The target is primosomal replication protein N from Gammaproteobacteria.

Target sequence: MAENSSVLTGTLCTSPRKKISPAGIPHTYIVMDHRSQQVEAGFPREIYCRMTVVISGKENQITNNKLVKGSNIKASGYLVWHQGRNGSPKIVLHAHSIELMN

Starting antibody Fv, numbered sequentially along each chain: VH: QVQLQQPGAEVVKPGASVRLSCKASGYDIDDHFINWVKQRPGQGLEWIGNIYAELDVANHNEKFKSKATLTADTSSSTAYMQLSSLTSDDSAVYYCARHNNTQPKFDYWGQGTTLTVSS VL: DVQMTQSPASLSVSVGETVTITCRASENIRTFLAWYQQKQGKSPQLLVYAASSLAAGVPSRFSGSGSGTQYSLKINSLQSEDFGSYYCQHFFTSDYTFGSGTKLEIK

The two are predicted to dock like this:
């Protein structure tokens, strides 16, 4: 079984952007900043990662409606390459769950 | 080569509005914030806000929320800041700067537009 | 919001001296801090990011340090091209405020 599973915690950089597809499926787009301290090869390193997260489907709407700039969240999902408007690829986290954190 | 190009100067009358531009080249603006910074003569740097072009989502320093409107046109790789109800306090140099998307820094800056609000 | 207190506001120094500029944050910003140099009439340029990482092309006489709420930029053996203004900036929250600046003048 192929696996693509990612978990990232972070803080929303902006308010969410919401869109509804022609099929009636809601999509919520957020941009979050992840900041953590990790150990790489025995040395501590401060890690920064900015990630676009998309949350799709009706079952996530209650949590999505609570999201604001500055919300701290835990996003769980899988990574997908997206083609940007100018053709440049980027990695987006497709979240199947979002947890608001204190 | 990353570049942010801004017009050198703008002269406007009090009470008017002006739209300042920041044309990006050498990278894809879709996945970066473009930031705007004000500097009055002899003064320090003041963060105004930013725009995430792909999502058309802007953030503001609360001080500038009613003064500045931030937009972007991804097809022309250009960010815009409109300043409204201009007064002499708005006379300043306005910079745009790219927020690097892998490290927390403003790594490239425009040359700045000198705005003069003169009756 | 994170407030950045930068000191000193100005310095008059001679070429060859060592200068230290400090920046204090109102809360722990966990090394999410950058330093910029602005020469007269020019746009700011990045010197240091992540508190201590030198940006590309920046001479090794510049160094950044600090953690928590206290950060410093040090310039060893000052050169004539180093005169200008210096600003810190935090990146801990999405309100990317600058310090008030330090003007470095030739004596």
């Amino acid at each position: 079984m192929a696996e693509n599973s990612s978990v990232l915690t972070g803080t929303l950089c902006t308010s969410p952007r919401k869109k509804i597809s022609p099929a009636g499926i809601p999509h919520t787009y957020i941009v979050m900043d992840h900041r953590s301290q990790q150990v790489e090869a025995g040395f501590p390193r401060e890690i920064y990662c900015r990630m676009t997260v998309v949350i799709s489907g009706k079952e996530n709407q209650i949590t999505n409606n609570k999201l604001v700039k500055g919300s701290n969240i835990k996003a769980s999902g899988y990574l997908v390459w997206h083609q940007g408007r100018n053709g440049s690829p980027k990695i987006v986290l497709h979240a199947h769950s979002i947890e608001l954190m204190n | 080569q990353v570049q942010l190009q801004q017009p050198g100067a703008e002269v406007v009358k009090p009470g008017a509005s002006v739209r300042l531009s920041c044309k990006a080249s050498g990278y894809d603006i879709d996945d970066h914030f473009i930031n705007w910074v004000k500097q009055r003569p002899g003064q320090g740097l003041e963060w105004i806000g930013n725009i995430y072009a792909e999502l058309d989502v802007a953030n503001h320093n609360e001080k500038f929320k009613s003064k500045a409107t931030l937009t972007a046109d991804t097809s022309s790789s250009t960010a815009y800041m409109q300043l409204s109800s201009l007064t002499s306090d708005d006379s300043a140099v306005y910079y745009c700067a790219r927020h690097n998307n892998t490290q927390p820094k403003f790594d490239y800056w425009g040359q700045g537009t000198t705005l003069t609000v003169s009756s | 919001d994170v407030q950045m207190t930068q000191s000193p506001a100005s310095l008059s120094v001679s070429v060859g001296e060592t200068v230290t500029i400090t920046c204090r944050a109102s809360e722990n910003i966990r090394t999410f801090l950058a330093w910029y140099q602005q020469k007269q009439g020019k746009s700011p340029q990045l010197l240091v990011y992540a508190a201590s990482s030198l940006a590309a092309g920046v001479p090794s006489r510049f160094s950044g340090s600090g953690s928590g709420t206290q950060y410093s930029l040090k310039i060893n053996s000052l050169q004539s091209e180093d005169f200008g203004s210096y600003y810190c900036q935090h990146f801990f929250t999405s309100d990317y405020t600058f310090g008030s600046g330090t003007k470095l003048e030739i004596k």

All structures and outcomes described here come from a structural model and remain unverified predictions.

H:Q103P+L:F91L is predicted to be strongly deleterious. (H: and L: mark the antibody's heavy and light chains; unprefixed residues belong to the target.) In the starting design, H:Q103 in CDR-H3 only grazes Y48, while L:F91 in CDR-L3 hydrogen-bonds to R35 through its backbone. The variant cannot be placed reliably on the target, so its contacts are unknown. Proline could distort CDR-H3, or losing the aromatic ring could unsettle CDR-L3.

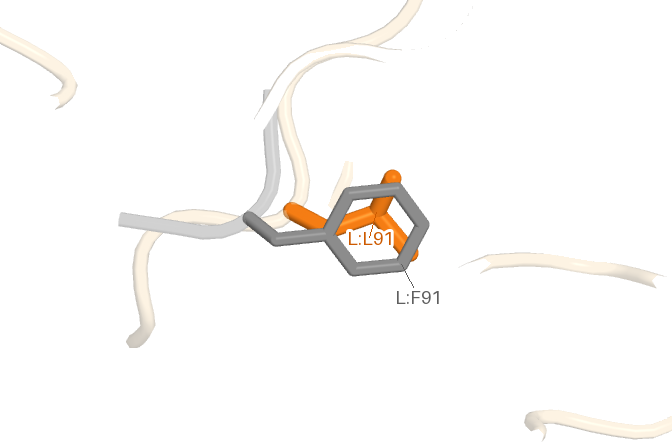
L:F91L, with no target residue near enough to draw; close-ups show the old side chain in gray, the new one in orange and target residues in blue. Each close-up shows one of several predicted models, with close polar atoms joined by dashes; the text follows the consensus of the predictions, so the two can differ.

H:I29P is predicted to be neutral. This CDR-H1 position just brushes N86 as either isoleucine or proline. Its neighbor H:D28 loses a hydrogen bond to N86 and its packing against N86 and S88, which suggests that those contacts contribute little. The starting sequence remains the working design.

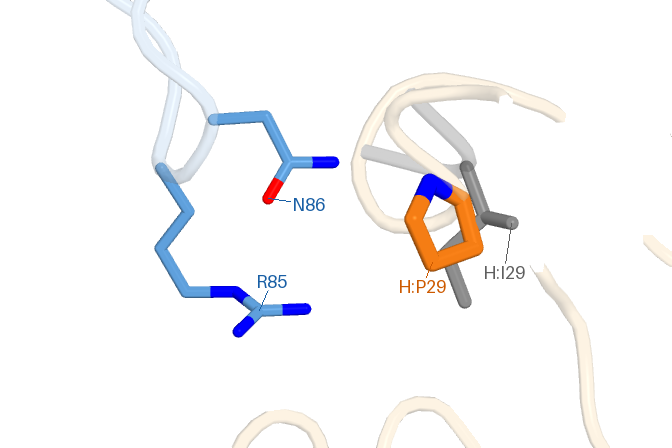
H:I29P beside target residues R85 and N86.

With H:T102S+H:Q103E, predicted binding is essentially unchanged. Both CDR-H3 positions make only glancing contact with Y48 before and after, which may be why a smaller side chain and a new negative charge are tolerated. Elsewhere, H:V57 gains packing against R17, and H:D28 again loses contacts with N86 and S88. Neither mutation is kept.

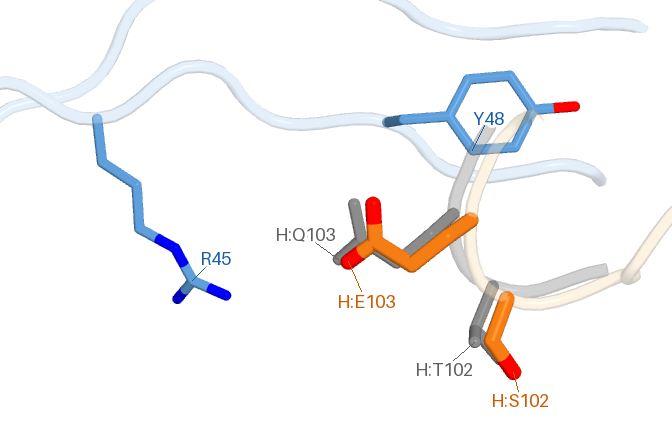
H:T102S+H:Q103E near target residues R45 and Y48.

H:P104Y+L:R30Y is expected to be a much weaker binder. In the working design, H:P104 in CDR-H3 rests against Y48, and L:R30 in CDR-L1 forms a salt bridge with E46. The variant has no dependable modelled position on the target. Tyrosine cannot supply the positive charge that pairs with E46, and it may be too bulky for the proline's place, but the two effects cannot be separated.

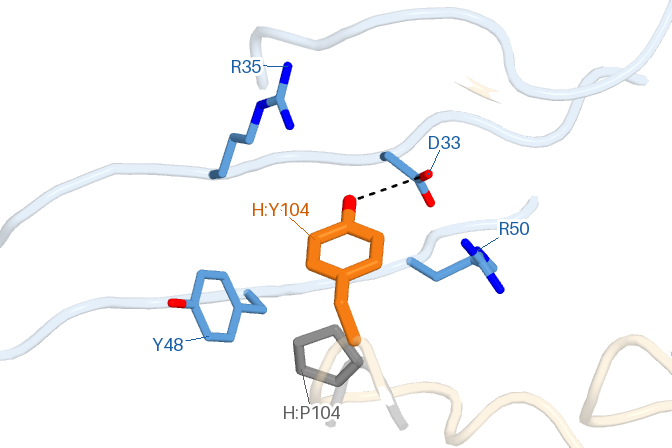
H:P104Y with target residues D33, R35, Y48 and R50.

L:F92D is predicted to improve binding. The CDR-L3 phenylalanine hydrogen-bonds to R35 through its backbone, whereas the aspartate only skims R35 and R50. Meanwhile, H:N59 gains a hydrogen bond to K69, H:H99 gains packing against Y48, and CDR-H1 rearranges its contacts around R85 to S88. The direct contacts do not explain the gain, though a negative charge may suit the neighborhood of these arginines even without a salt bridge. L:F92D enters the working design.

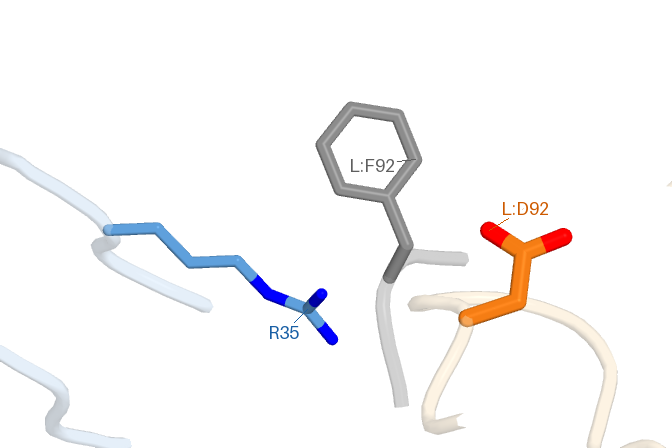
L:F92D next to target residue R35.

For H:L55Q+L:Y96F, the predicted effect is neutral. Glutamine at H:55 in CDR-H2 keeps the backbone hydrogen bond to R17 and the packing against Y29, but no longer packs against R17. Phenylalanine at L:96 in CDR-L3 lacks the tyrosine hydroxyl and loses the hydrogen bond to R50. That bond appears dispensable here, unless the two mutations offset each other. The working design stays as it is.

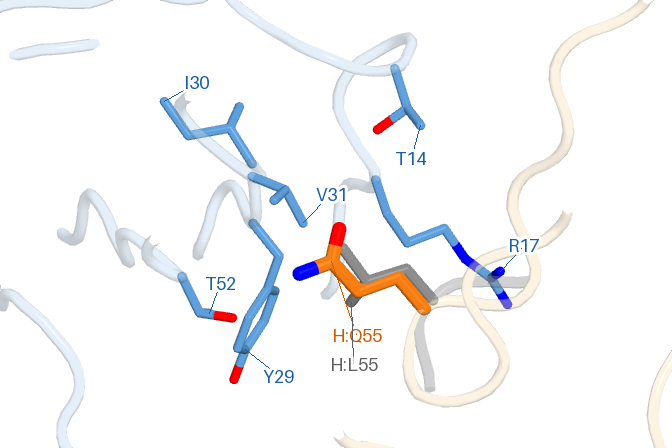
H:L55Q among target residues including R17, Y29 and V31.

Predicted binding is stronger with H:D28P+H:N59D. In CDR-H1, H:28 exchanges its packing and hydrogen bonding with R85 for proline packing against N86 and S88. In CDR-H2, H:59 gives up a hydrogen bond to the C13 backbone, and its hydrogen bond to K69 becomes a salt bridge. H:Y52 also gains a hydrogen bond to K90. Charge pairing and a stiffer CDR-H1 are both plausible contributors, and both mutations are carried forward.

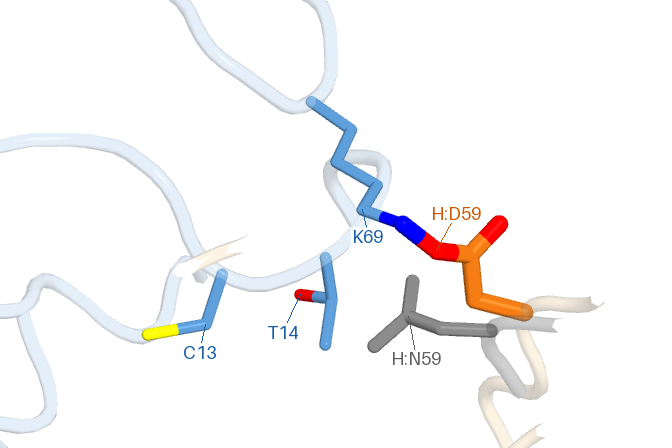
H:N59D with target residues C13, T14 and K69.

H:D56T+H:D59F is predicted to impair binding. H:56 in CDR-H2 stays at the fringe of R17 with either side chain. Phenylalanine at H:59 still lies against K69 but cannot form the salt bridge, and L:S94 loses its packing against that lysine. The lost ion pair is a plausible cause, although the variant removes two negative charges near basic residues and either could matter. Both aspartates stay.

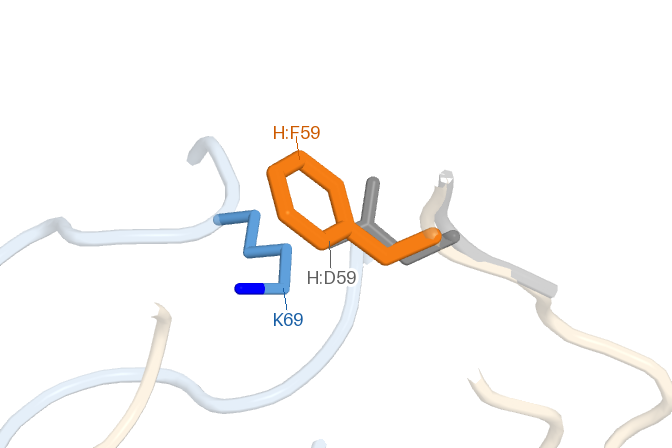
H:D59F beside target residue K69.

H:N101D is expected to give a weaker binder. This CDR-H3 residue makes a backbone-to-backbone hydrogen bond with R50, which survives the mutation. Around it, L:D92 gains a salt bridge with R35, but the positively charged L:R30 also comes close to R35, and packing is lost between H:P104 and R35 and between L:T93 and D33. These shifts may account for the cost, though no single contact clearly does. A nearby arginine is no guarantee that an added acid will help, and the asparagine is retained.

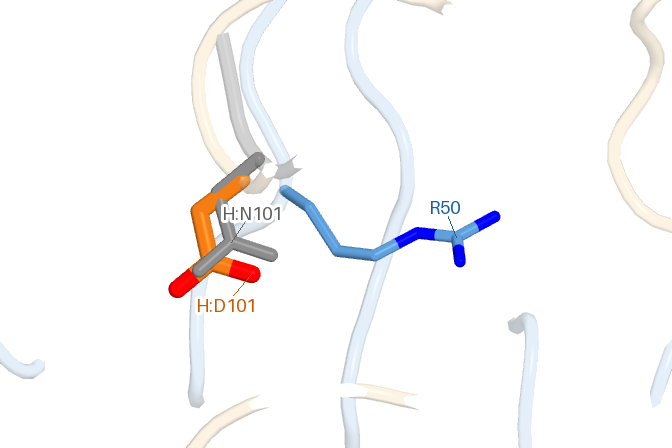
H:N101D next to target residue R50.

H:E54D+H:H99Y is predicted to be beneficial. The shorter acid at H:54 in CDR-H2 preserves the salt bridge with K90. Tyrosine at H:99 in CDR-H3 keeps the histidine's packing against Y48 and R50 and its hydrogen bond to R50, and adds a hydrogen bond to Y48. Elsewhere, H:D31 gains a hydrogen bond to S88 and loses its salt bridge with K90, while H:D59 loses its salt bridge with K69. The tyrosine's longer reach is an attractive explanation, but neither mutation is tested alone. Both join the working design.

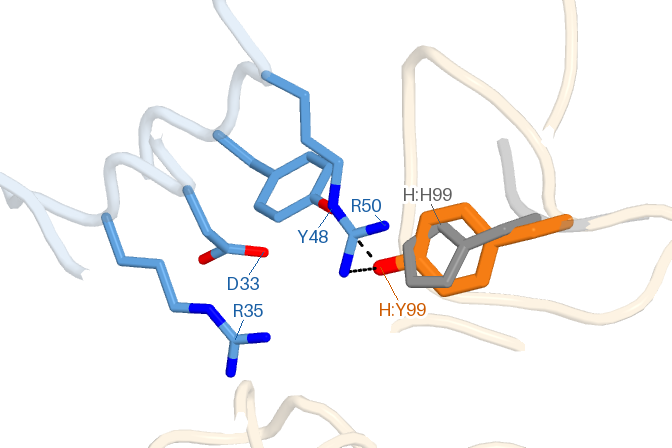
H:H99Y with target residues D33, R35, Y48 and R50.

Predicted binding is weaker for L:T93I+L:Y96I. In CDR-L3, isoleucine at L:93 keeps the threonine's packing against T11 and D33 and also reaches C13. Isoleucine at L:96 has no stable contact with the target, so the hydrogen bond to R50 disappears, as does the one from H:Y99. Since phenylalanine was tolerated at L:96 in an earlier pair, the ring may matter more than the hydroxyl. A nonpolar L:93 beside the charged D33 could also be costly. Neither mutation is adopted.

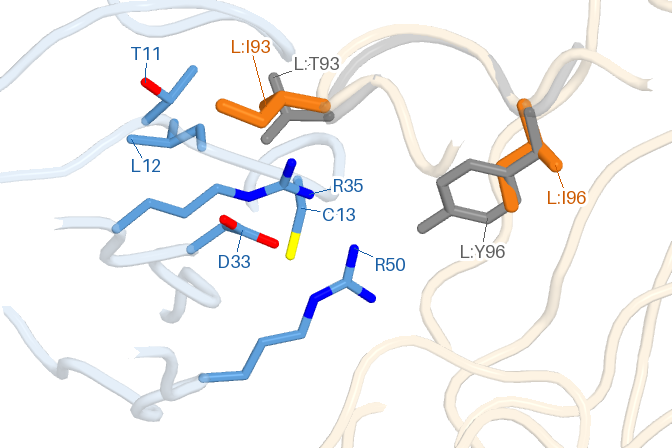
L:T93I+L:Y96I among target residues including T11, C13, D33 and R50.

H:Q103I is predicted to leave binding about the same. Like glutamine, isoleucine makes only marginal contact with Y48, and the one gain elsewhere is L:S94 packing against K69. Together with the earlier glutamate, this suggests that the position accepts polar, charged and nonpolar side chains. The working design keeps glutamine.

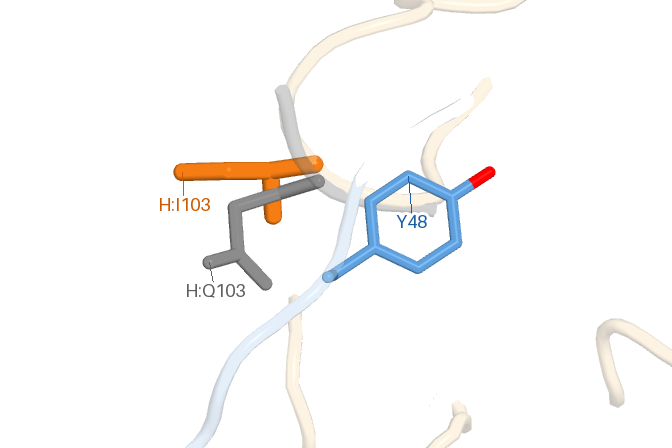
H:Q103I beside target residue Y48.

H:F33I+H:V57N is predicted to impair binding severely. H:F33 in CDR-H1 packs against T14 and V31, whereas isoleucine leaves both and merely grazes R50. H:V57 in CDR-H2 lies against T14, S15 and R17, and asparagine replaces that packing with a hydrogen bond to the S15 backbone. H:Y52 shifts toward T14 and R50 and loses K90, while H:L55 leaves Y29. The new polar contacts probably cannot repay the lost nonpolar packing around T14, though each mutation's share is unknown. The pair is discarded.

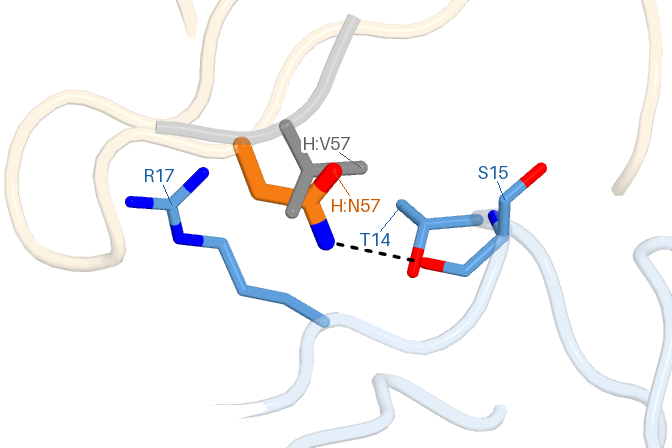
H:V57N with target residues T14, S15 and R17.

Predicted binding is much weaker with H:L55P. Proline retains the leucine's packing against Y29 and adds T52, but the rest of CDR-H2 rearranges. H:Y52 loses its hydrogen bond to K90, and H:V57 and H:D59 lose contacts with S15, although H:D59 regains its salt bridge with K69. Glutamine was tolerated here as part of a pair, so the likely problem is proline's restricted backbone, which also lacks an amide hydrogen. Leucine stays.

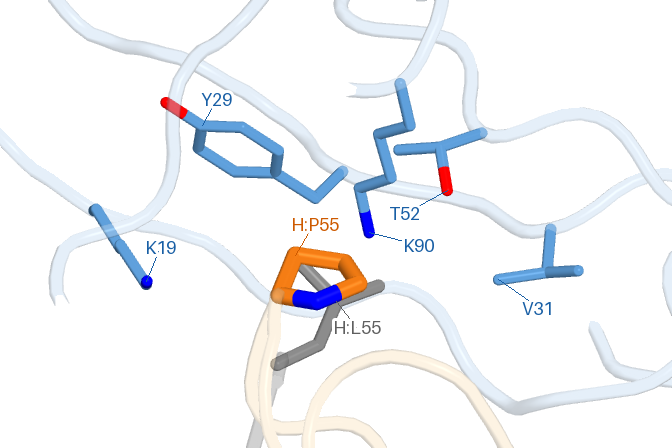
H:L55P among target residues including Y29, T52 and K90.

H:D31Y is predicted to be deleterious. The CDR-H1 aspartate hydrogen-bonds to both the side chain and the backbone of S88. Tyrosine bonds to the backbones of G84 and S88 and packs against G84, S88, P89 and K90, but loses the bond to the serine side chain. H:Y52 also loses its hydrogen bond to K90. Despite its broader contact, the ring may fit this polar loop less well than a small acid near a lysine. The aspartate is kept.

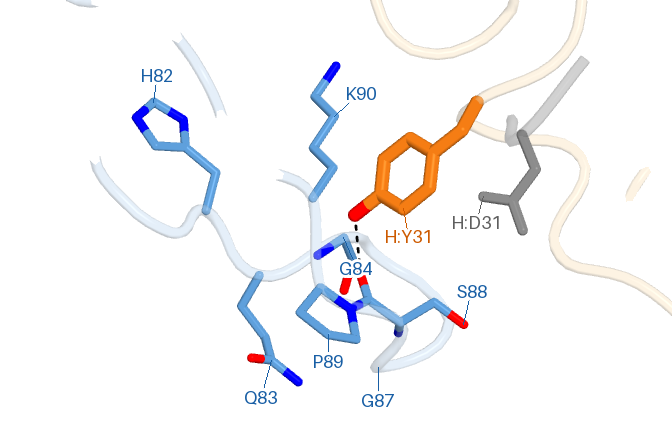
H:D31Y alongside target residues including G84, S88, P89 and K90.

The variant H:P28D+H:Q103P is expected to be a far weaker binder. H:P28 sits at the edge of N86, G87 and S88, and the restored aspartate packs against and hydrogen-bonds to N86 and S88. Proline at H:103 loses even the slight contact with Y48. Elsewhere, H:V57 loses packing against S15 and H:D59 against T14. Both variants containing H:Q103P fare very poorly in the predictions, whereas glutamate and isoleucine are tolerated. This points to backbone strain in CDR-H3, although the proline is never tested alone. Neither mutation is carried forward.

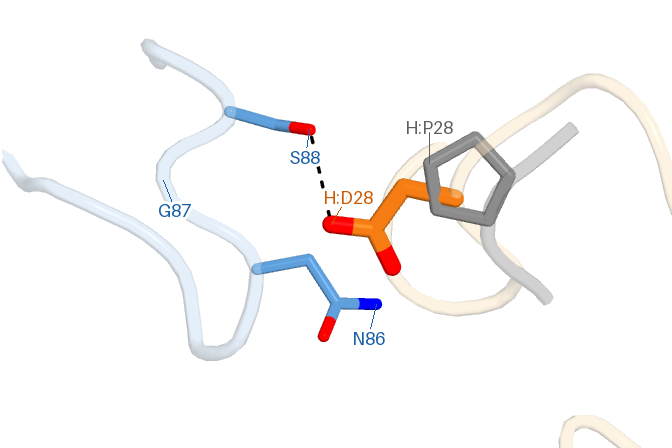
H:P28D with target residues N86, G87 and S88.

The best design overall combines H:D28P, H:E54D, H:N59D, H:H99Y and L:F92D. It has a confidently modelled interface, and its predicted binding is much stronger than that of the starting design.

Its sequence is: VH: QVQLQQPGAEVVKPGASVRLSCKASGYPIDDHFINWVKQRPGQGLEWIGNIYADLDVADHNEKFKSKATLTADTSSSTAYMQLSSLTSDDSAVYYCARYNNTQPKFDYWGQGTTLTVSS VL: DVQMTQSPASLSVSVGETVTITCRASENIRTFLAWYQQKQGKSPQLLVYAASSLAAGVPSRFSGSGSGTQYSLKINSLQSEDFGSYYCQHFDTSDYTFGSGTKLEIK

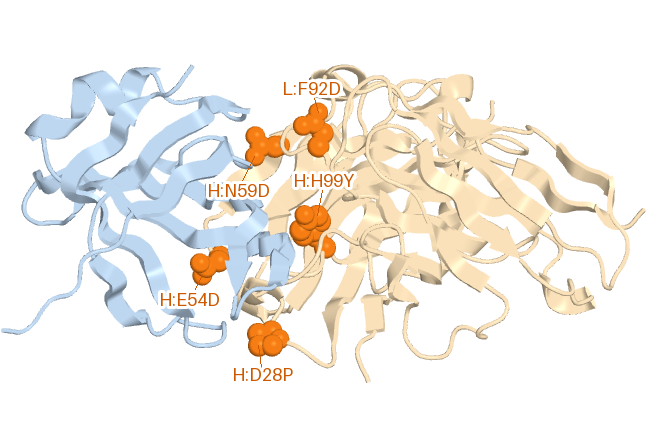
The whole final complex, with the target in pale blue, the binder in pale orange and side chains that differ from the start as orange spheres.

Against this target, the predictions favor a binder that combines aromatic and aliphatic packing on the strands with small acids near the basic residues. Y48 and R50 are served by a tyrosine at H:99 that both packs and hydrogen-bonds, supported by H:P104 and, probably, an aromatic ring at L:96. L:F32 covers R35 and Y48, the L:F91 backbone bonds to R35, and the positive L:R30 pairs with E46. The surface formed by T14, S15, R17, Y29 and V31 appears to prefer nonpolar packing from H:F33 and H:V57, with some latitude at H:55.

Aspartate is favored at L:92 near R35 and at H:31 against S88. It also features in the beneficial pairs at H:54, opposite K90, and at H:59, where it ends up hydrogen-bonded to S15 and packed against K69. H:Y52 adds a hydrogen bond to K90, which is lost in several variants predicted to bind more weakly.

The predictions argue against proline at H:55 and probably H:103, though it is accommodated at H:28 and H:29. They also disfavor an acid at H:101, tyrosine at H:31, and replacing H:F33 with isoleucine and H:V57 with asparagine together, or both H:P104 and L:R30 with tyrosine. Added contacts alone are a poor guide: a mutation is most promising when it suits its target neighbors and leaves the surrounding loop contacts in place.